# Shaping a nanobody against a YCII-related protein

How can a nanobody cover a patch where oily and aromatic side chains lie among charged ones? Burying the oily groups is favorable, but polar groups that lose their water need new partners. That is the problem posed by this site on a bacterial YCII-related domain-containing protein.

Target: METTHVLYLATPPRPSFYMDATPEEYAVIEQHFAFLDGLRQQGKLVLAGPALDGAFGVAILKITDLDEARTIVATDPAVVTGLFTPSLHPLSLGPVTP

Starting nanobody: QVQLVESGGGLVQAGGSLRLSCAASGYLIFLYTVGWFRQAPGKEREGVAAMRRFSGSTLYADSVKGRFTISRDKGKNTVYLQMDSLKPEDTATYYCAAAGIFSDSGEYDHWGQGTQVTVSS

Folding the sequences together gives this model.
């Protein structure tokens, strides 16, 4: 079974983060969104968004090489600053039809 | 998925006030830039007010500046539009909308169903 995508879960530093983030933390989140948008423009991002309960952010990467995904995610400003804890999971996804 | 529901519209006399609410599913509305828009019959939809995600910085159309105030309540996951000194020309269906996390300023991906505001002379 071959890797078709990589799941990137970005866990915030505390459960209450989205309710009590500081201005400095908000600035890092803006940089994090810009990082994801850069991946989208390169065709490497299938979908992304925060869990509405604040548990984590999710990104599905169109990347088949897990080491490449690790290298890319390590440059995320939220990871560089230690704001979010990354978790990467190789996926084997197929098309779905409604 | 994000659902936006407007409420608080109604009939009011010129010079009166109304407060519109935009309730979102979940507690994360402030992660999105939120805007209020309005559309009168036969006219194009126009932006009225916006609040930038996180910072809460506000922007108003010139036609409502000084009369309308956008605000938010994180605990209720709700954005408000306080409309004071209402004029008949403010009559419209009012919509709240949220920009996607990647959208440039002015690109709104999620829209409510709208609430009618009618200002009588």
């Amino acid at each position: 079974m071959e890797t078709t995508h990589v799941l990137y879960l970005a866990t915030p530093p505390r459960p209450s983060f989205y309710m009590d983030a500081t201005p400095e933390e908000y600035a890092v989140i803006e940089q994090h969104f810009a990082f994801l948008d850069g991946l989208r423009q390169q065709g490497k991002l299938v979908l992304a968004g925060p869990a509405l309960d604040g548990a984590f952010g999710v990104a599905i990467l169109k990347i088949t090489d897990l080491d490449e995904a690790r290298t890319i995610v390590a440059t995320d400003p939220a990871v560089v600053t230690g704001l979010f804890t990354p978790s990467l999971h190789p996926l084997s996804l197929g098309p779905v039809t409604p | 998925q994000v659902q936006l529901v407007e409420s608080g519209g109604g009939l009011v006399q010129a010079g009166g006030s109304l407060r519109l609410s935009c309730a979102a599913s979940g507690y994360l509305i402030f992660l999105y830039t939120v805007g209020w828009f309005r559309q009168a019959p036969g006219k194009e939809r126009e932006g009225v007010a916006a609040m930038r995600r996180f910072s809460g910085s506000t922007l108003y159309a010139d036609s409502v500046k000084g009369r309308f105030t956008i605000s938010r309540d994180k605990g209720k996951n709700t954005v408000y539009l306080q409309m004071d000194s209402l004029k008949p020309e403010d009559t419209a269906t009012y919509y709240c909308a949220a920009a996607g996390i990647f959208s440039d300023s002015g690109e709104y991906d999620h829209w409510g169903q709208g609430t009618q505001v009618t200002v009588s002379s």

Structures and binding effects here are computed, so however plausible they look, none has been measured. Numbering runs sequentially along each chain, not by an antibody scheme. Every substitution is in the binder, and each round is compared with the reference, the best design so far.

## CDR1 and the helical face

Q: Round 1 makes F30->T in CDR1, replacing a ring that rests on target Y18, M19 and Y26. What happens?

A: Predicted binding is about unchanged. T30 hydrogen-bonds to the backbone of target Y18, perhaps offsetting the lost packing. The reference stays.

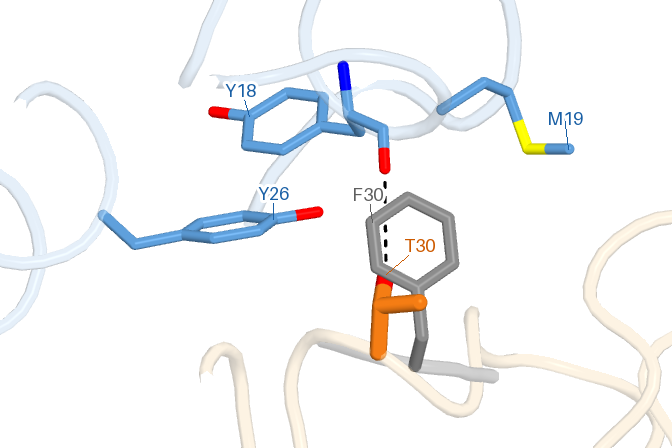
F30->T near target Y18, M19 and Y26, with the old side chain gray, the new one orange and target residues blue. Each close-up shows one of several predicted models, with close polar atoms joined by dashes; only those that persist from model to model count as bonds in the text.

Q: Round 2 pairs L31->I with F54->I in CDR2. L31 touches target Y18 and P50; F54 touches target Y26, I29, E30 and F33. How does isoleucine fare?

A: The pair ranks worse and is dropped. No reliable pose emerges. Branching near the backbone may fit poorly, though either position could be responsible.

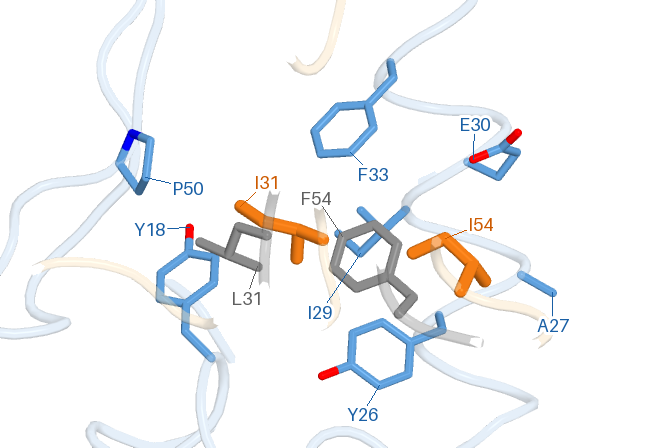
F54->I and L31->I among target Y18, Y26, I29, E30, F33 and P50.

Q: In CDR3, F102 lies against target L36, D37, R40 and L45. What does F102->G do in round 3?

A: It is predicted to diminish binding and is discarded. The pose becomes uncertain, plausibly because glycine leaves those leucines uncovered.

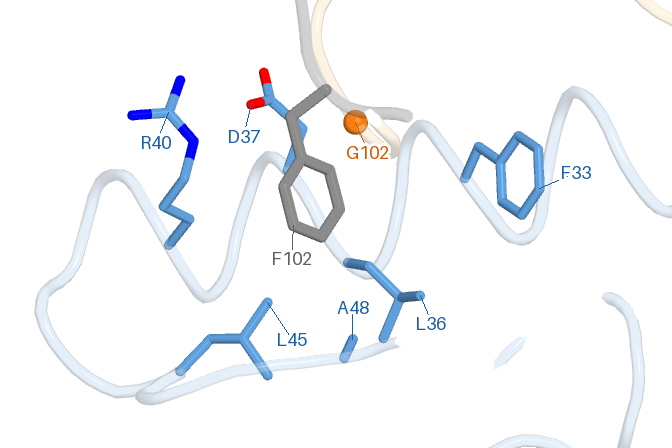
F102->G beside target L36, D37, R40 and L45.

Q: Round 4 tries F102->V at that same patch, with L31->Y beside target Y18 and P50. What follows?

A: The modelled interaction gets weaker, so neither is kept. No dependable pose results. Valine may be too short or tyrosine too polar.

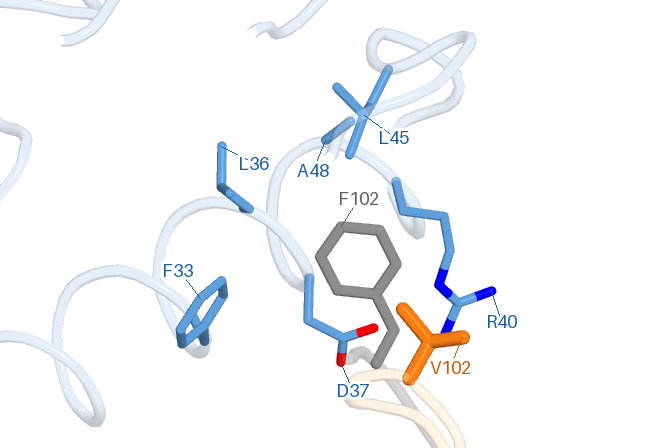
F102->V near target L36, D37, R40 and L45.

## The strand edge and the neighboring loops

Q: Round 5 combines S55->T, at a CDR2 position without steady contact, and I101->M, where CDR3 meets target F33. What changes?

A: The pair is predicted to boost binding and becomes the reference. M101 keeps target F33 and reaches A48 on a strand, while binder L31 loses target P50. T55 still makes no lasting contact. Methionine's flexible reach is a plausible explanation, though it is not tested alone.

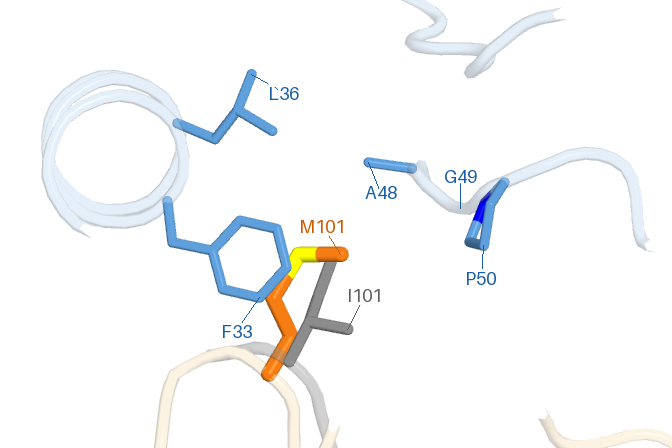
I101->M near target F33, L36, A48 and P50.

Q: Round 6 adds a hydroxyl, F54->Y, to the ring touching target Y26, I29, E30 and F33. What is its effect?

A: Predicted binding is far weaker, and the reference stands. The variant has no trustworthy pose; the hydroxyl may crowd the helix or be buried without a partner.

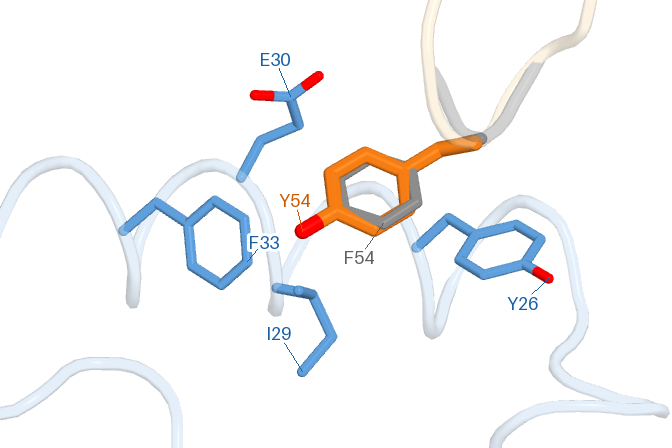
F54->Y laid onto the earlier design's pose, with target Y26, I29, E30 and F33.

Q: Round 7 makes F30->G and L31->F. Here F30 touches target Y18 and M19, and L31 only Y18. What comes of moving the ring?

A: The exchange is predicted to be harmless but no gain, and is not adopted. G30 has no steady contact, F31 meets target Y18, and binder L28 gains target P50. Gains and losses may cancel.

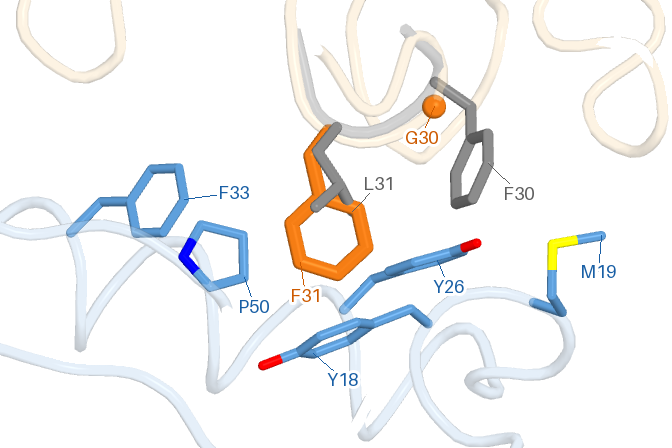
L31->F and F30->G near target Y18, M19, Y26 and P50.

Q: Round 8 makes M101->I, where methionine touches target F33 and A48, and D104->G, at a CDR3 position without steady contact. How does it rank?

A: Far worse, so both are rejected. The pose is unresolved. Isoleucine is the starting residue, so suspicion falls partly on glycine loosening the loop, but the effects are not separated.

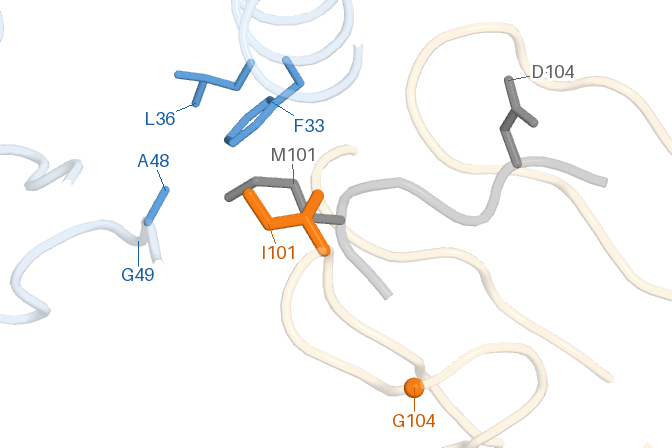
M101->I and D104->G, with target F33, L36 and A48.

## Around target Y26 and F33

Q: Round 9 makes Y27->F, L31->F, Y32->R and F54->L. Y27 grazes target L52, Y32 grazes P50, L31 touches Y18, and F54 spans target Y26, I29, E30 and F33. What results?

A: The modelled interaction gets stronger, and all four enter the reference. F31 covers target Y18, I29, F33 and P50, while L54 gives up F33 but keeps its other partners. F27 still only brushes target L52, and R32 has no steady partner. Binder F30 trades target M19 for A21 and Y26, and framework K74 hydrogen-bonds to the target's M19 backbone. The smaller L54 may make room for F31, but no single substitution can take the credit.

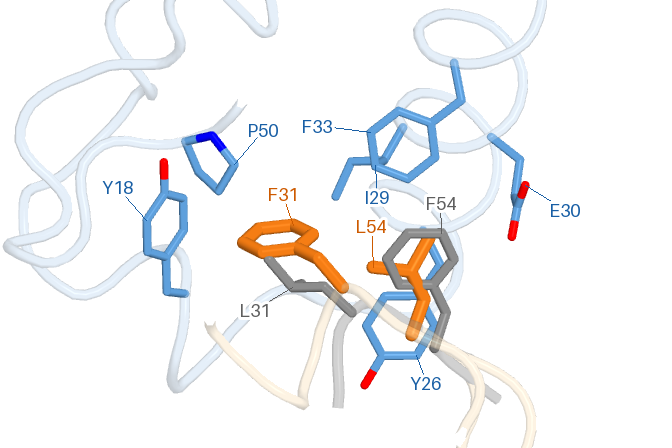
F54->L and L31->F among target Y18, Y26, I29, E30, F33 and P50.

Q: Round 10 alters F31->L and L54->V at the contacts just described, M101->L beside target F33, and F102->Y at the target's L36 and L45 patch. What is predicted?

A: The set is predicted to be very harmful and is dropped. Without a credible pose, contacts cannot identify the cause.

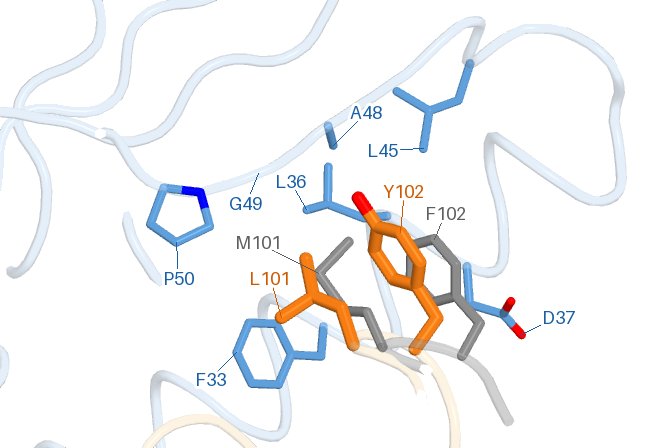
F102->Y and M101->L near target F33, L36, D37, L45 and A48.

Q: L54 sits against target Y26, I29 and E30. What does L54->Y do in round 11?

A: It is predicted to diminish binding sharply, so leucine stays. Again no convincing pose forms. Since phenylalanine is accommodated earlier, the hydroxyl seems a likelier problem than the ring.

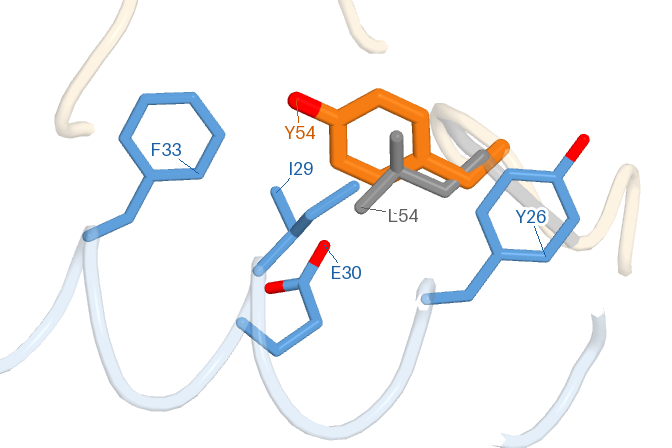
L54->Y beside target Y26, I29, E30 and F33.

Q: Round 12 isolates F31->L, at the ring touching target Y18, I29, F33 and P50. How much does it matter?

A: The design ranks about level, and F31 stays. L31 keeps only target P50; binder F30 loses target A21, while K74 gains a hydrogen bond to target Y26. The ring's wider contact apparently does not explain round 9 by itself.

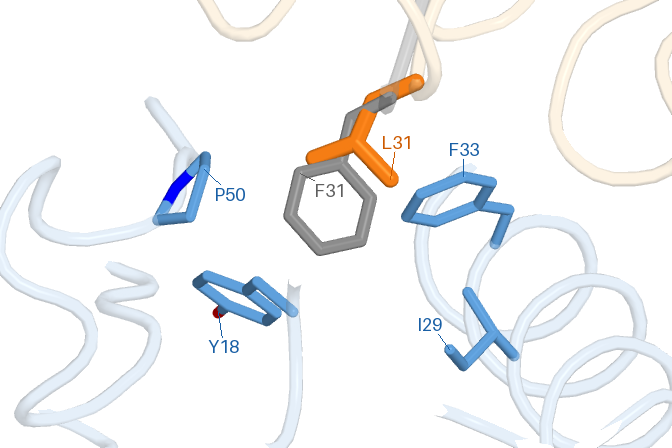
F31->L near target Y18, I29, F33 and P50.

## Target Y18 and the charges near E30

Q: Round 13 tries F30->G alone, removing a ring that now touches target Y18, A21 and Y26. What happens?

A: Predicted binding is stronger, giving a new reference. The G30 backbone hydrogen-bonds to target Y18. Binder K74 packs against Y18 too, shifting its backbone-directed hydrogen bond there from target M19. Removing bulk may allow a closer approach, although round 7 suggests the benefit depends on the surrounding residues.

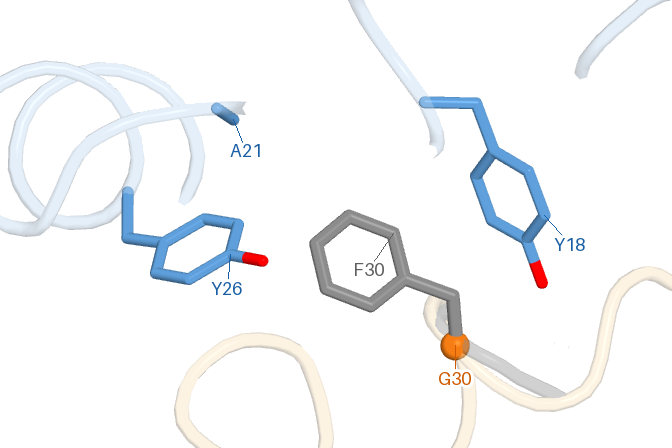
F30->G beside target Y18, A21 and Y26.

Q: Round 14 makes F31->Y, beside target Y18 and P50, and R53->Y, where CDR2 forms a salt bridge with target E30 and leans on F33. How does it fare?

A: It ranks much worse and is set aside. No firm pose appears. Losing the charge pair could explain this, as could burying a hydroxyl at 31.

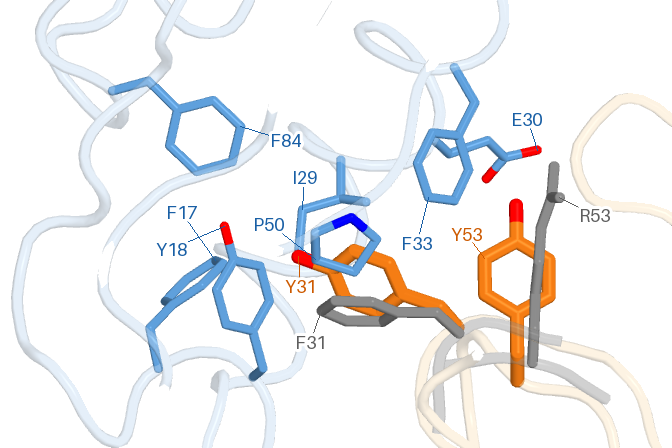
F31->Y and R53->Y near target Y18, E30, F33 and P50.

Q: R52 in CDR2 starts with a salt bridge to target E30 but now only grazes it. What does R52->H do in round 15?

A: The modelled interaction gets far weaker, with no clear pose, so arginine stays. Its faint contact does not explain this; it may support the loop or supply useful nearby charge.

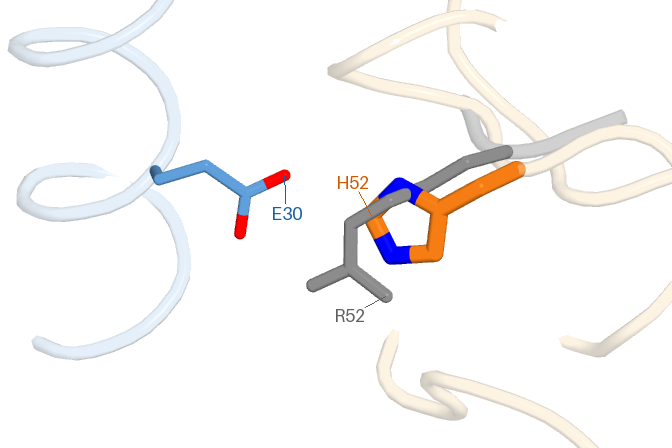
R52->H near target E30.

Q: Round 16 combines L28->P, F31->L, R53->L and M101->F. L28 touches target Y18, P50 and L52; F31 touches Y18 and P50; R53 meets E30 and F33; M101 meets F33 and A48. What follows?

A: Predicted binding is much weaker, and none is kept. The pose is indeterminate. Proline may distort CDR1, and leucine cannot form the salt bridge, but neither is isolated.

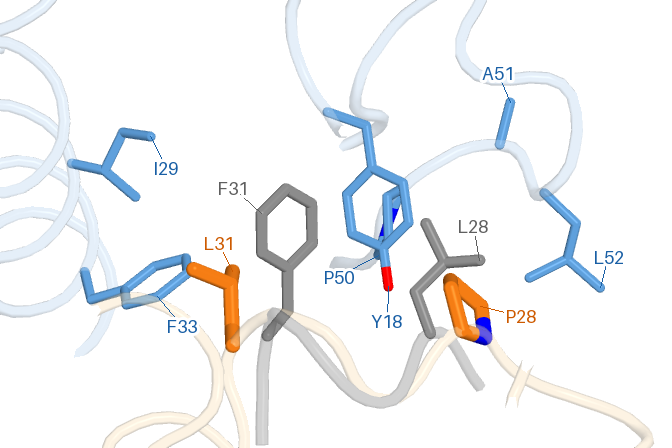
L28->P and F31->L laid onto the earlier design's pose, with target Y18, F33, P50 and L52.

Q: Round 17 makes G30->D, where the binder's backbone hydrogen-bonds to target Y18. What does a carboxylate do?

A: It is predicted to be harmful, so glycine remains. D30 hydrogen-bonds to target Y26, but the backbone bond to Y18 disappears, as do binder K74's contacts with Y18. The new bond apparently fails to repay those losses.

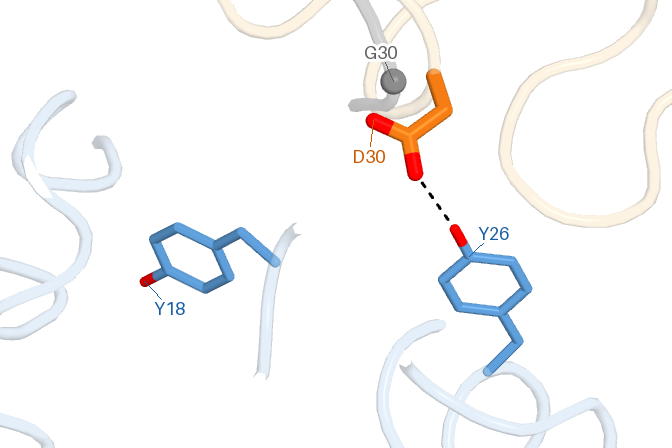
G30->D near target Y18 and Y26.

## The whole interface

The best design comes from round 13 and carries Y27->F, F30->G, L31->F, Y32->R, F54->L, S55->T and I101->M. It ranks far better than the start, with moderate confidence in its modelled interface.

Final nanobody: QVQLVESGGGLVQAGGSLRLSCAASGFLIGFRTVGWFRQAPGKEREGVAAMRRLTGSTLYADSVKGRFTISRDKGKNTVYLQMDSLKPEDTATYYCAAAGMFSDSGEYDHWGQGTQVTVSS

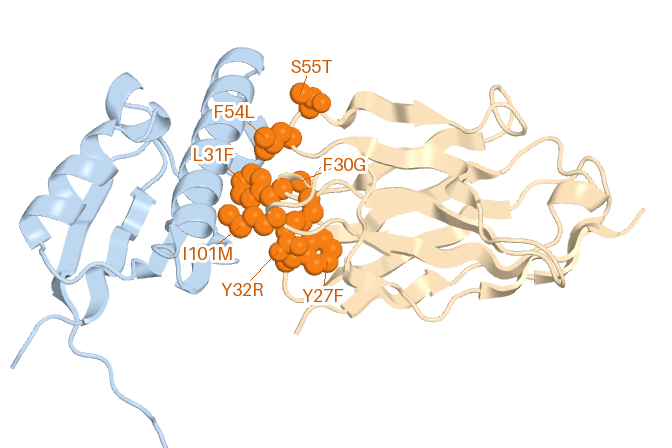
The final complex, with the target pale blue, the binder pale orange and side chains that differ from the start as orange spheres.

The predictions favor a close approach to target Y18, with glycine at binder position 30, backbone hydrogen bonds from binder I29 and G30, and framework K74 alongside. They also favor nonpolar side chains around it: L28 over target Y18, P50 and L52, and phenylalanine or leucine at 31 against P50.

Across the helical face, the preferred binder has leucine at 54 against target Y26, I29 and E30, flexible methionine at 101 reaching target F33 and A48, and phenylalanine at 102 covering target L36 and L45. It keeps R53 paired with target E30, and R52 nearby.

Single substitutions argue against tyrosine at 54, histidine at 52, glycine at 102 and aspartate at 30. Tyrosine at 31, isoleucine or valine at 54, and losing R53 or D104 are also suspect, but their predicted harm appears only in combinations.